# Predicted Interface Chemistry of a Minibinder Against a MarR-Type Domain from Sphingobium

The target is an HTH marR-type domain-containing protein from Sphingobium; MarR-family proteins are typically DNA-binding regulators of transcription. The chosen site poses a mixed chemical problem. A nonpolar strip of alanine, proline, phenylalanine and valine lies close to arginines, aspartates and a histidine. A binder must cover the first without leaving the second poorly matched. Every structure and every shift in binding described here is computed; none has been measured.

Target sequence: MSFIEKKGGSAPPAGSGSKARPIGEQDALVSAELLLTLVRARRQYLDDFLDGDGPFWISIGLFIDGENGTETSMERVIEFADESIETSRYILRRLIDRHVVQQYRTGDGDVAYRLSAPFAVQFSRYLIQQTPHIRNAHARLT

Starting binder sequence: SEKREEILEQLIELITELARNIDDPEIVKEAFKIYSAAFDGKMSPEEALKRVEKLAKEAKENS

This is the structural model for those sequences.
């Protein structure tokens, strides 16, 4: 065996706080475990009407746009949903009817969308609750 | 009707207060389910308001 470094265990090189490891199956496992944790946690905070990914993606997109001060058009909601135009409009109507999403008019008179106040708080708590899991996964990958 | 809409607005205000003040996600999730039932006509708005008020009272007692 000519590659002693592959057997590990040697002293770290200078700058040991910055190590670049090859990406492999263990990294994929850590990523898969994180994704499973995030998906399972949705049921604690989010209603069953979020069956399927469309409502969840719209909620994420509207949360991000809301935090960035971006006013979100119907076209952008359809892009978030990652569904057909017909399906995306149906999902959006249901979210509005359930008071998850609010439709409003911008200062320029354009129609726009945002998370409702109560749902934005609830969704923010869901996201914050995932932070320890994300930090743990990051530590395992670095 | 005007009465239905008034009660649905009261529900929204109550759910907003609940979401801001109560950390138990199951309570807030239940409140949204009750609102949906009232919106869909599966529960009267008056019964829905009563149920959400009960959730809010119980949440305060446990806080």
């Amino acid at each position: 065996m000519s590659f002693i470094e592959k057997k590990g265990g040697s002293a770290p090189p200078a700058g040991s706080g910055s190590k670049a490891r090859p990406i492999g199956e263990q990294d994929a496992l850590v990523s898969a475990e994180l994704l499973l944790t995030l998906v399972r946690a949705r049921r604690q905070y989010l209603d069953d009407f979020l069956d399927g990914d469309g409502p969840f993606w719209i909620s994420i997109g509207l949360f991000i746009d809301g935090e960035n001060g971006t006013e979100t058009s119907m076209e952008r909601v359809i892009e978030f949903a990652d569904e057909s135009i017909e399906t995306s409009r149906y999902i959006l109507r249901r979210l509005i009817d359930r008071h998850v999403v609010q439709q409003y008019r911008t200062g320029d008179g354009d129609v726009a969308y945002r998370l409702s106040a109560p749902f934005a708080v609830q969704f923010s708590r869901y996201l914050i609750q995932q932070t320890p899991h994300i930090r743990n996964a990051h530590a395992r990958l670095t | 009707s005007e009465k239905r809409e008034e009660i649905l607005e009261q529900l929204i205000e109550l759910i907003t207060e609940l979401a801001r003040n109560i950390d138990d996600p199951e309570i807030v999730k239940e409140a949204f389910k009750i609102y949906s039932a009232a919106f869909d006509g599966k529960m009267s708005p008056e019964e829905a308001l009563k149920r959400v008020e009960k959730l809010a009272k119980e949440a305060k007692e446990n806080s």

The starting minibinder, 63 residues long, meets the target mainly through helices 1 and 2. In its modelled pose, binder Ile15, Thr16 and Ala19 on helix 1 lie against target Pro118, and binder Phe32 on helix 2 covers target Pro118 and Phe119. At the charged edges, binder Asp23 pairs with target Arg125 and binder Asp40 with target Arg98. Binder Lys29 hydrogen-bonds through its side chain to the backbone of target Arg43.

## 1. F39L + S63A

The thing to know about F39L + S63A is that it is predicted to weaken the interaction with the target, and by a wide margin. The best design so far remains the starting one. Binder Phe39, on helix 2, rests on target Asp97, while Ser63, in the C-terminal loop, has no lasting contact with the target. The candidate's pose is too uncertain to show what replaces the Phe39 contact, so the cause stays open.

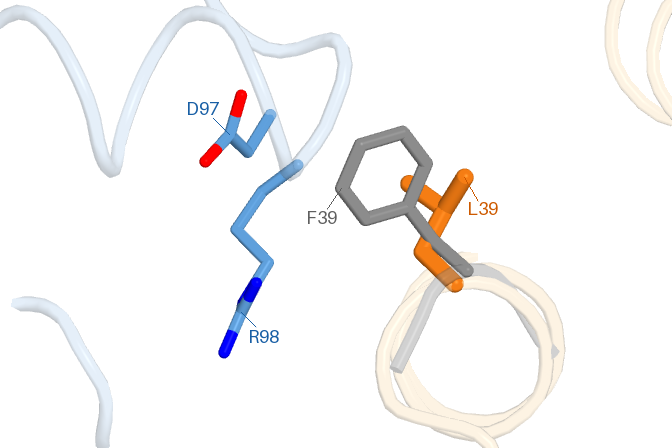
Close-up of F39L near target Asp97 and Arg98, with the old side chain gray, the new one orange, target residues blue, and the variant laid onto the earlier design's pose. In every panel, a dashed line is a polar contact in that particular model; a bond that most other predictions lack is treated as absent in the text.

## 2. E2P + F39L

Regarding the target, the E2P + F39L variant is predicted to be a far worse binder than the best design so far, which is kept. Glu2 sits on binder helix 1, away from any steady target contact; Phe39 again starts out against target Asp97. Proline can disturb a helix because its backbone lacks the usual N-H, which may matter here. With no reliable pose, neither swap can be singled out.

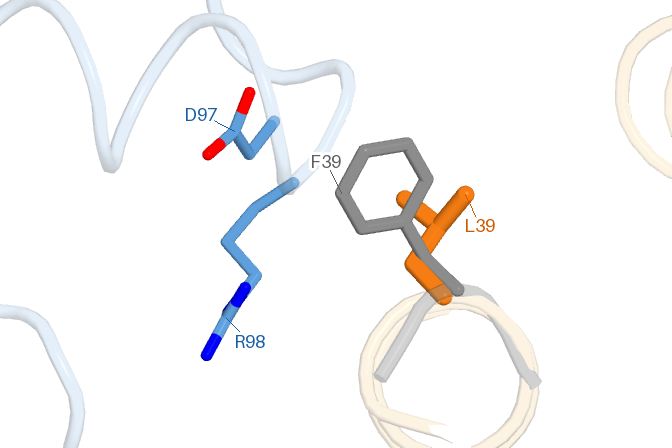
Close-up of F39L near target Asp97 and Arg98, with the variant laid onto the earlier design's pose.

## 3. Q10R + I12T + K60A

When Q10R + I12T + K60A is introduced into the best design so far, predicted binding to the target declines sharply, and the three swaps are dropped. Binder Ile12, on helix 1, lies against target His99. Gln10 on the same helix and Lys60 on helix 3 touch nothing on the target consistently. Threonine is smaller and more polar than isoleucine, but the new pose is not trustworthy enough to show whether that matters.

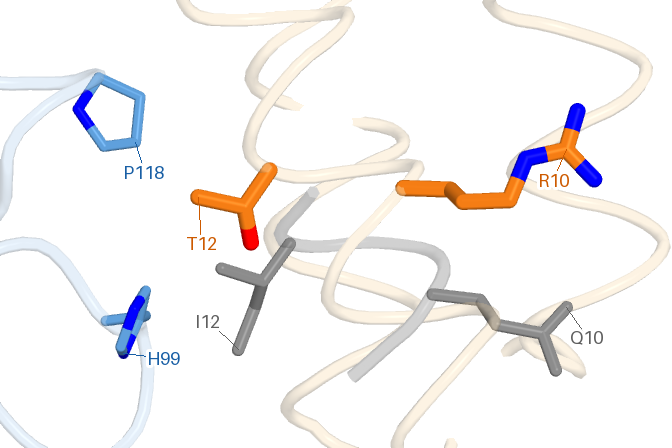
Close-up of I12T and Q10R near target His99 and Pro118.

## 4. A19E + E26L

Carrying A19E + E26L, the binder is, in relation to the best design so far, predicted to be severely impaired in binding. The earlier design stands. Binder Ala19, on helix 1, fits against target Pro118 and Val121, and its backbone hydrogen-bonds to target Arg125. Glu26, on helix 2, only grazes target Arg43 and Gln44. A likely problem is the larger, charged glutamate at a nonpolar contact, though no dependable pose confirms it and E26L changes too.

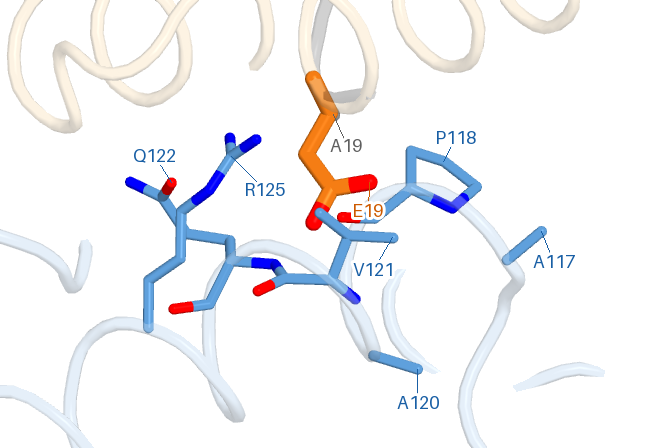
Close-up of A19E near target Ala117, Pro118, Ala120, Val121, Gln122 and Arg125, with the variant laid onto the earlier design's pose.

## 5. I15Q + F39L + L55I

What I15Q + F39L + L55I produces, where the target is concerned, is tighter predicted binding. All three swaps are carried forward. On binder helix 1, Gln15 keeps the contact with target Pro118 that Ile15 had. On helix 2, Leu39 lies against target His99 where Phe39 met Asp97. Position 55, on helix 3, has no steady target contact before or after.

The surroundings shift as well. Binder Tyr35 now covers target Pro118, Asp40 hydrogen-bonds to His99, and Ala19 reaches Gln122. In exchange, Ile12 leaves His99, Ala19 leaves Pro118, and the backbone bond from Ile22 to Arg125 disappears. The gain may come from nonpolar leucine leaving a charged aspartate, but the three swaps cannot be separated.

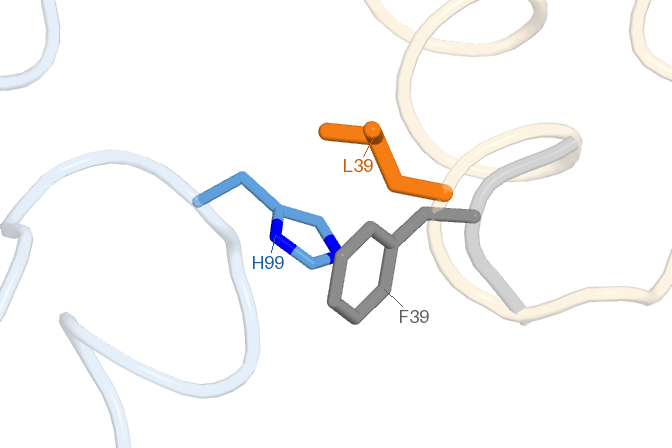
Close-up of F39L near target His99, with the old binder laid onto the new pose.

## 6. A19N + K33M

Swap in A19N + K33M and the binder ends up, by prediction, a weaker binder. The best design so far is unchanged. Binder Asn19 uses its side chain to hydrogen-bond to the backbone of target Pro118 and also rests on that proline, but it gives up Ala19's contacts with Val121 and Gln122. Its own backbone bond to Arg125 survives. Position 33, on helix 2, has no steady target contact either way.

Elsewhere, binder Lys29 gains a salt bridge with target Asp48, while Pro25 and Lys29 both come away from Tyr45. The new polar contacts perhaps do not repay the packing that is lost.

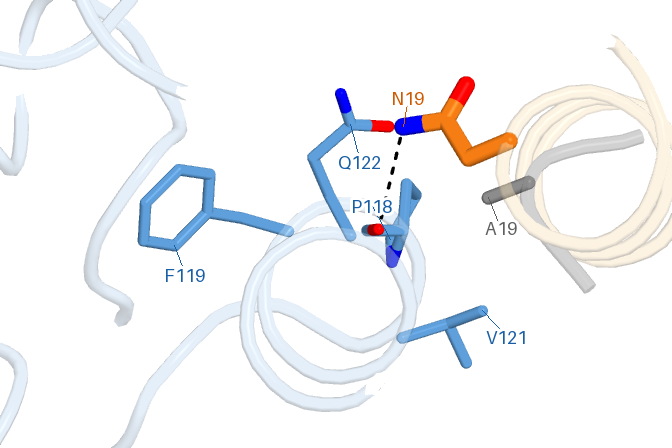
Close-up of A19N near target Pro118, Phe119, Val121 and Gln122.

## 7. I12T + L14A

The thing to know about I12T + L14A is that it is predicted to strengthen the interaction with the target. Both swaps join the best design so far. Binder Thr12, on helix 1, stays against target Pro118 just as Ile12 did. Position 14, on the same helix, has no steady target contact with either residue. The one listed change is a loss, the backbone hydrogen bond from binder Ala19 to target Arg125, so the contacts do not explain the improvement.

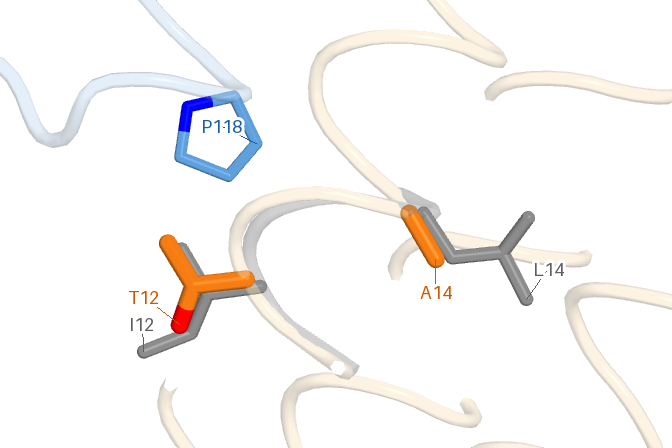
Close-up of I12T and L14A near target Pro118.

## 8. T16I + P25K

Regarding the target, the T16I + P25K variant is predicted to be a worse binder than the best design so far, and it is set aside. On helix 1, binder Ile16 makes firmer contact with target Ala117 and Pro118 than Thr16, which only brushes them. At the start of helix 2, Lys25 still covers Gln44 and Tyr45 as Pro25 did. Lys29 loses its bond to the backbone of Arg43, yet the contacts as a whole give no clear reason for the decline.

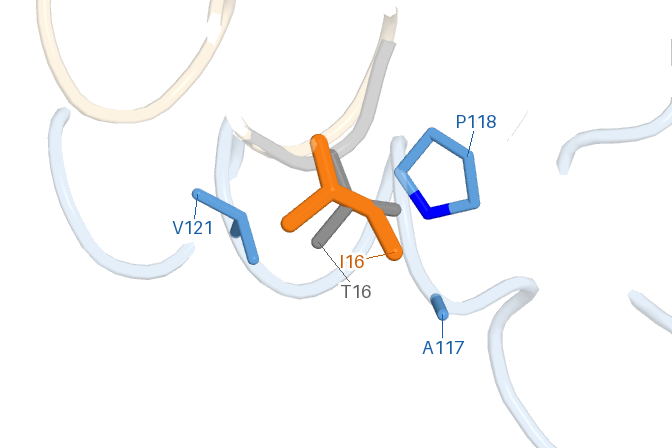
Close-up of T16I near target Ala117, Pro118 and Val121.

## 9. A19V + S36A

When A19V + S36A is introduced into the best design so far, predicted binding to the target holds roughly steady. The existing design is retained. Binder Val19 still covers target Val121 and Gln122, and its backbone regains the bond to Arg125. On helix 2, Ser36 and Ala36 alike make only light contact, mainly near His99. Valine is nonpolar and only modestly larger than alanine, which may be why this contact survives, even as Val28 leaves Gln122 and Lys29 loses its bond to Arg43.

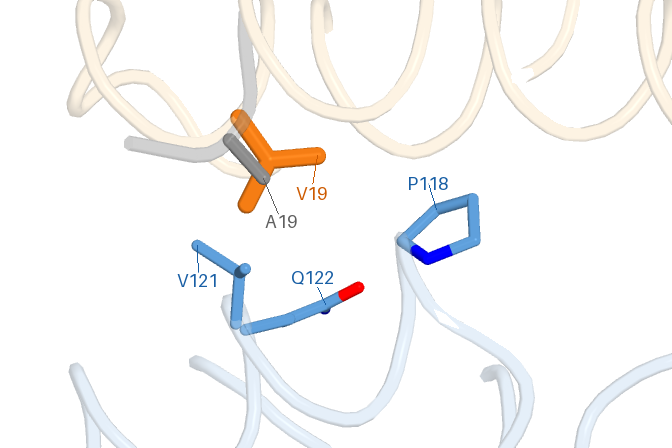
Close-up of A19V near target Pro118, Val121 and Gln122.

## 10. A19I + F32Y + L39Q

Carrying A19I + F32Y + L39Q, the binder is, in relation to the best design so far, predicted to be much impaired in binding. None of the swaps is kept. Binder Phe32, in the middle of helix 2, covers target His99, Pro118 and Phe119. Tyr32 keeps Pro118, reaches Phe49, and hydrogen-bonds to Ser116 and to the backbone of His99, but no longer covers Phe119.

Ile19 touches Pro118, Val121 and Gln122, and Gln39 remains on His99. One possible cause is the polar hydroxyl that tyrosine brings to a largely nonpolar contact; the other two swaps may contribute.

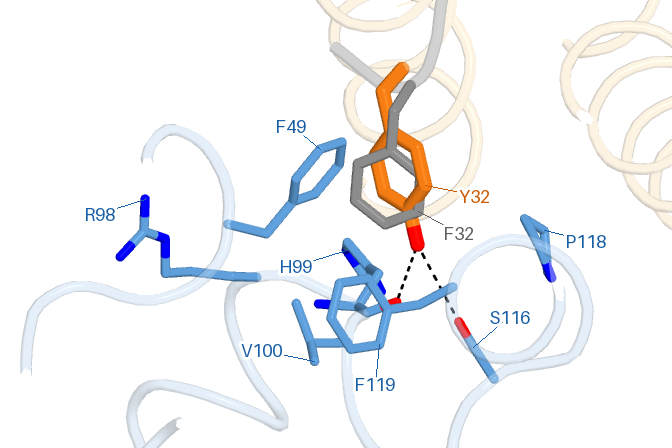
Close-up of F32Y near target Phe49, Arg98, His99, Val100, Ser116, Pro118 and Phe119.

## 11. A19L + V28E

What A19L + V28E produces, where the target is concerned, is far weaker predicted binding, so the best design so far persists. Binder Leu19 contacts target Pro118 and Gln122 but not Val121, which Ala19 touched. On helix 2, Val28 rests on Gln122; Glu28 hydrogen-bonds to it and forms a salt bridge with Arg125. That pairing looks favorable on paper, so the contacts alone do not account for so large a drop. Leucine's added bulk at position 19 may be part of it.

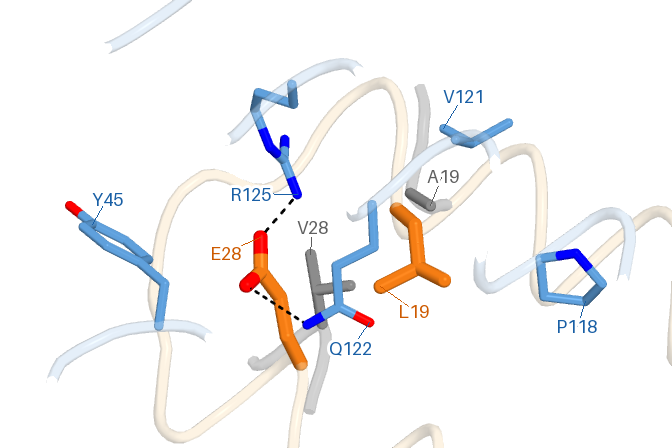
Close-up of A19L and V28E near target Tyr45, Pro118, Val121, Gln122 and Arg125.

## 12. Q15D + D40T

Swap in Q15D + D40T and the binder ends up, by prediction, a much weaker binder. The design before it is kept. Binder Gln15, on helix 1, lies against target Pro118, and binder Asp40, near the end of helix 2, hydrogen-bonds to target His99 and rests on it. The candidate has no reliable pose. D40T removes a negative charge beside His99 and Arg98, a plausible cost, but Q15D changes at the same time.

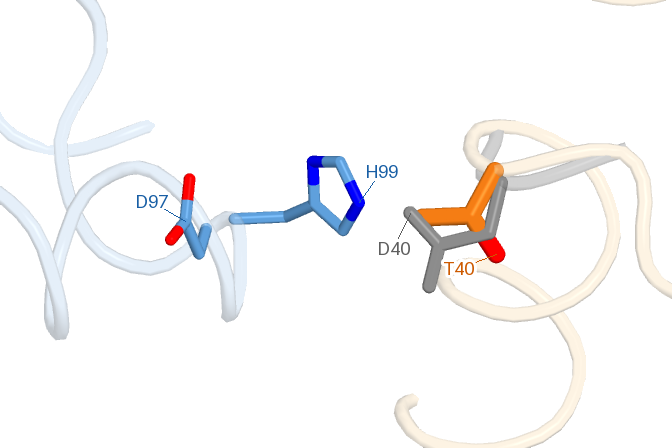
Close-up of D40T near target Asp97 and His99, with the variant laid onto the earlier design's pose.

## 13. P25R + F32M + L39R

The thing to know about P25R + F32M + L39R is that it is predicted to weaken the interaction with the target greatly. The best design so far does not change. Binder Arg25 keeps target Gln44 and Tyr45 and adds a hydrogen bond to Tyr45, and Arg39 still lies on His99. The clearest loss is at position 32, where Met32 only skims the surface that Phe32 covered firmly at His99, Pro118 and Phe119. Losing the aromatic ring probably hurts, though the trio cannot be divided.

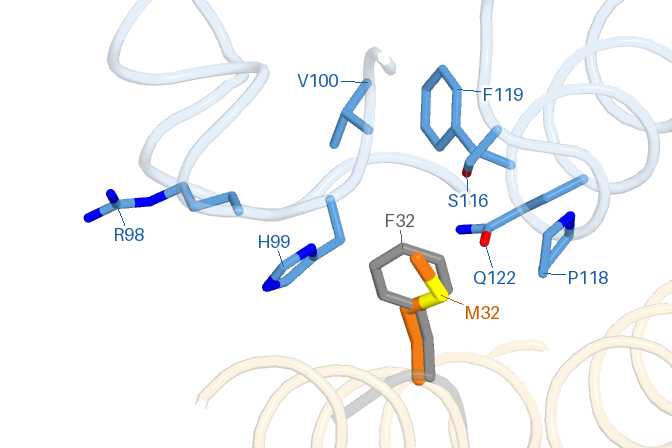
Close-up of F32M near target Arg98, His99, Val100, Ser116, Pro118, Phe119 and Gln122.

## 14. N21V + E26D

Regarding the target, the N21V + E26D variant is predicted to be about as good a binder as the best design so far, which is retained. Binder Asn21, at the end of helix 1, has no steady target contact, and Val21 just grazes target Arg125. Glu26, on helix 2, lightly touches Gln44, and the shorter Asp26 does not. The backbone of Ala19 regains its bond to Arg125. Both side chains contribute little here, which likely explains the small effect.

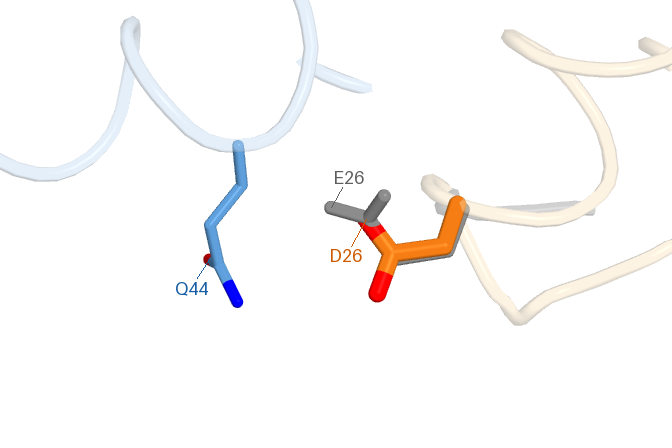
Close-up of E26D near target Gln44.

## 15. R20E + N21E

When R20E + N21E is introduced into the best design so far, predicted binding to the target stays about level, and the swaps are not adopted. Binder Arg20, on helix 1, reaches target Arg125 through its backbone. Glu20 keeps that bond and also rests on Val121. Position 21 has no steady target contact in either version. Because the bond belongs to the backbone, it can outlast even a reversal of side-chain charge, which may be why little changes.

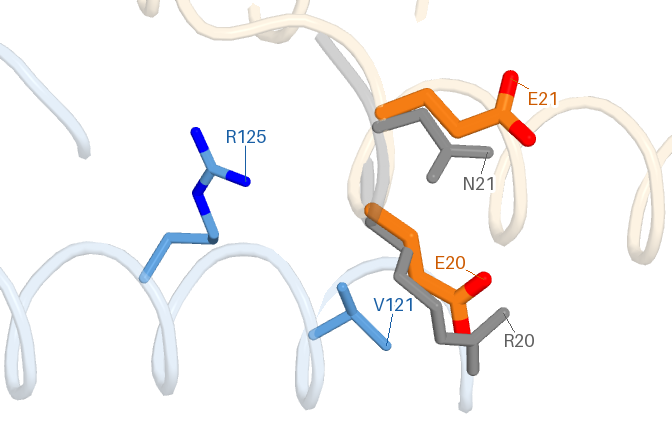
Close-up of R20E and N21E near target Val121 and Arg125.

## 16. Y35E + L39A

Carrying Y35E + L39A, the binder is, in relation to the best design so far, predicted to be badly impaired in binding. The earlier side chains stay. On helix 2, binder Tyr35 covers target Pro118 and Leu39 covers His99. Glutamate replaces an aromatic ring with a charge, and alanine is much smaller than leucine, so lost nonpolar cover is the likely trouble. No dependable pose shows how the loss divides between them.

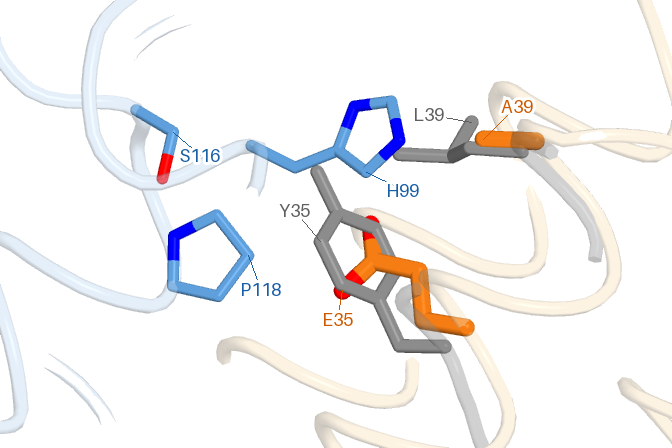
Close-up of Y35E and L39A near target His99, Ser116 and Pro118.

## 17. T16F + K29F

What T16F + K29F produces, where the target is concerned, is far weaker predicted binding. The best design so far carries on without it. Binder Phe16, on helix 1, lies on target Ala117 and Val121. On helix 2, Lys29 bonds to the backbone of Arg43 and covers Tyr45, whereas Phe29 moves to Asp48 and Phe49. Phe32 also turns to Phe49 and loses Pro118 and Phe119. The two bulky rings may push the interface out of register.

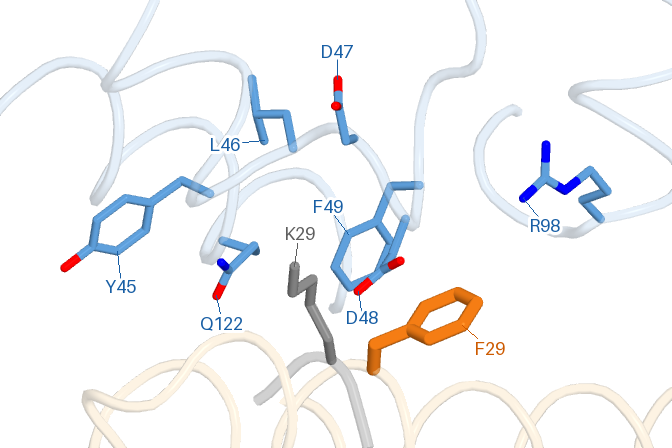
Close-up of K29F near target Tyr45, Leu46, Asp47, Asp48, Phe49, Arg98 and Gln122.

## 18. E26F + K33Y + D40E

Swap in E26F + K33Y + D40E and the binder ends up, by prediction, a far weaker binder. The preceding design is kept. All three positions lie on binder helix 2. Phe26 finds no steady target contact, while Tyr33 hydrogen-bonds to target Asp48 and covers Asp48 and Phe49. Glu40 still rests on His99 but loses the hydrogen bond Asp40 made. Glutamate has the same charge and a longer side chain, so size may matter at position 40; the other swaps blur the point.

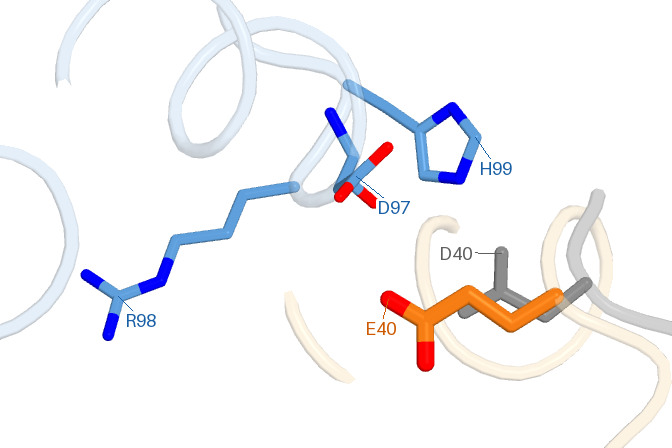
Close-up of D40E near target Asp97, Arg98 and His99.

## 19. K33R + S36T + L39Q

The thing to know about K33R + S36T + L39Q is that it is predicted to weaken the interaction with the target. The best design so far is left as it is. On binder helix 2, Arg33 forms a salt bridge with target Asp47, which Lys33 only grazes, and Thr36 settles on His99. Gln39 touches His99 as Leu39 does. The contacts look no poorer, so they do not explain the decline; exchanging nonpolar leucine for polar glutamine is one candidate cause.

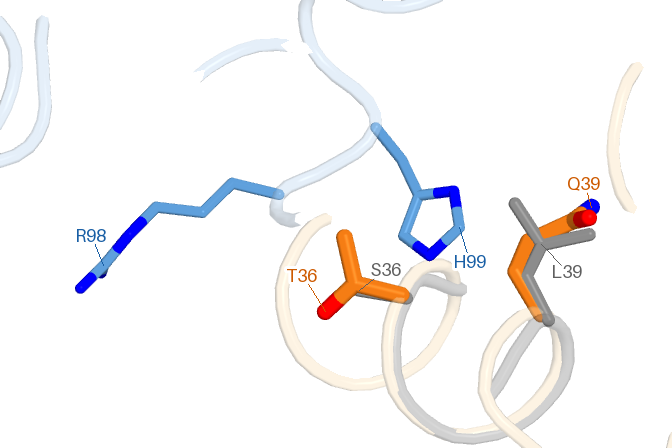
Close-up of S36T and L39Q near target Arg98 and His99.

## The resulting design

The overall best is the design that emerged from I12T + L14A, made on top of I15Q + F39L + L55I. It is predicted to bind far more strongly than the start, with a confident modelled interface.

Final binder sequence: SEKREEILEQLTEAQTELARNIDDPEIVKEAFKIYSAALDGKMSPEEALKRVEKIAKEAKENS

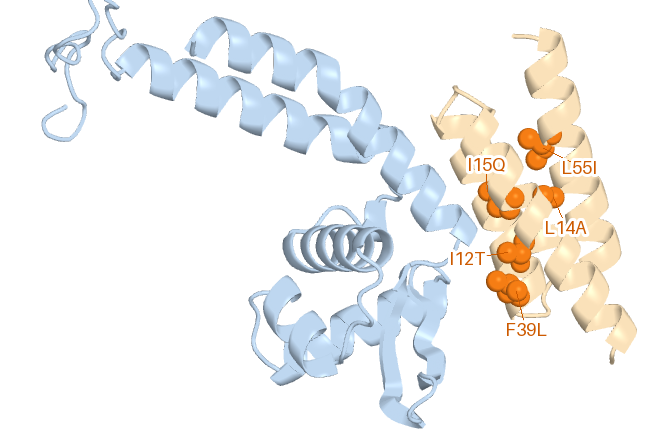
The whole final complex, with the target pale blue, the binder pale orange, and side chains that differ from the start as orange spheres.

## What this target wants from a binder

The predictions favor a nonpolar center with selective polar contacts around it. Every candidate combines swaps, so these lessons describe tendencies, not isolated effects.

At the center, binder Phe32 covers target His99, Pro118 and Phe119; the candidates with tyrosine or methionine there both fall far behind. Tyr35 adds aromatic cover on Pro118, and the one candidate replacing it, with glutamate, fares badly. Position 39 favors leucine against His99: candidates with glutamine, arginine or alanine all lose ground. Leucine itself is no guarantee, since it also appears in early failures.

Helix 1 needs a small, nonpolar residue at position 19, beside Val121 and Gln122. Alanine serves, and valine is tolerated in its one trial. Candidates with asparagine, glutamate, isoleucine or leucine do worse. Near Pro118, threonine at 12 and glutamine at 15 belong to the best design, so modest polarity is acceptable there, while aspartate at 15 appears only in a failure.

Around the edge, the predictions favor keeping Asp40 for His99, since candidates with threonine or glutamate lose heavily. Lys29 suits the backbone of Arg43 and the face of Tyr45 better than phenylalanine appears to. Pro25 and Val28 are also best left alone on present evidence. Asp23, paired with Arg125, is never tested.

Positions 20, 21 and 26 offer more freedom, as some swaps there change little. What to avoid is charge or excess bulk in the nonpolar center, and trusting a new salt bridge or hydrogen bond to make up for disturbed packing.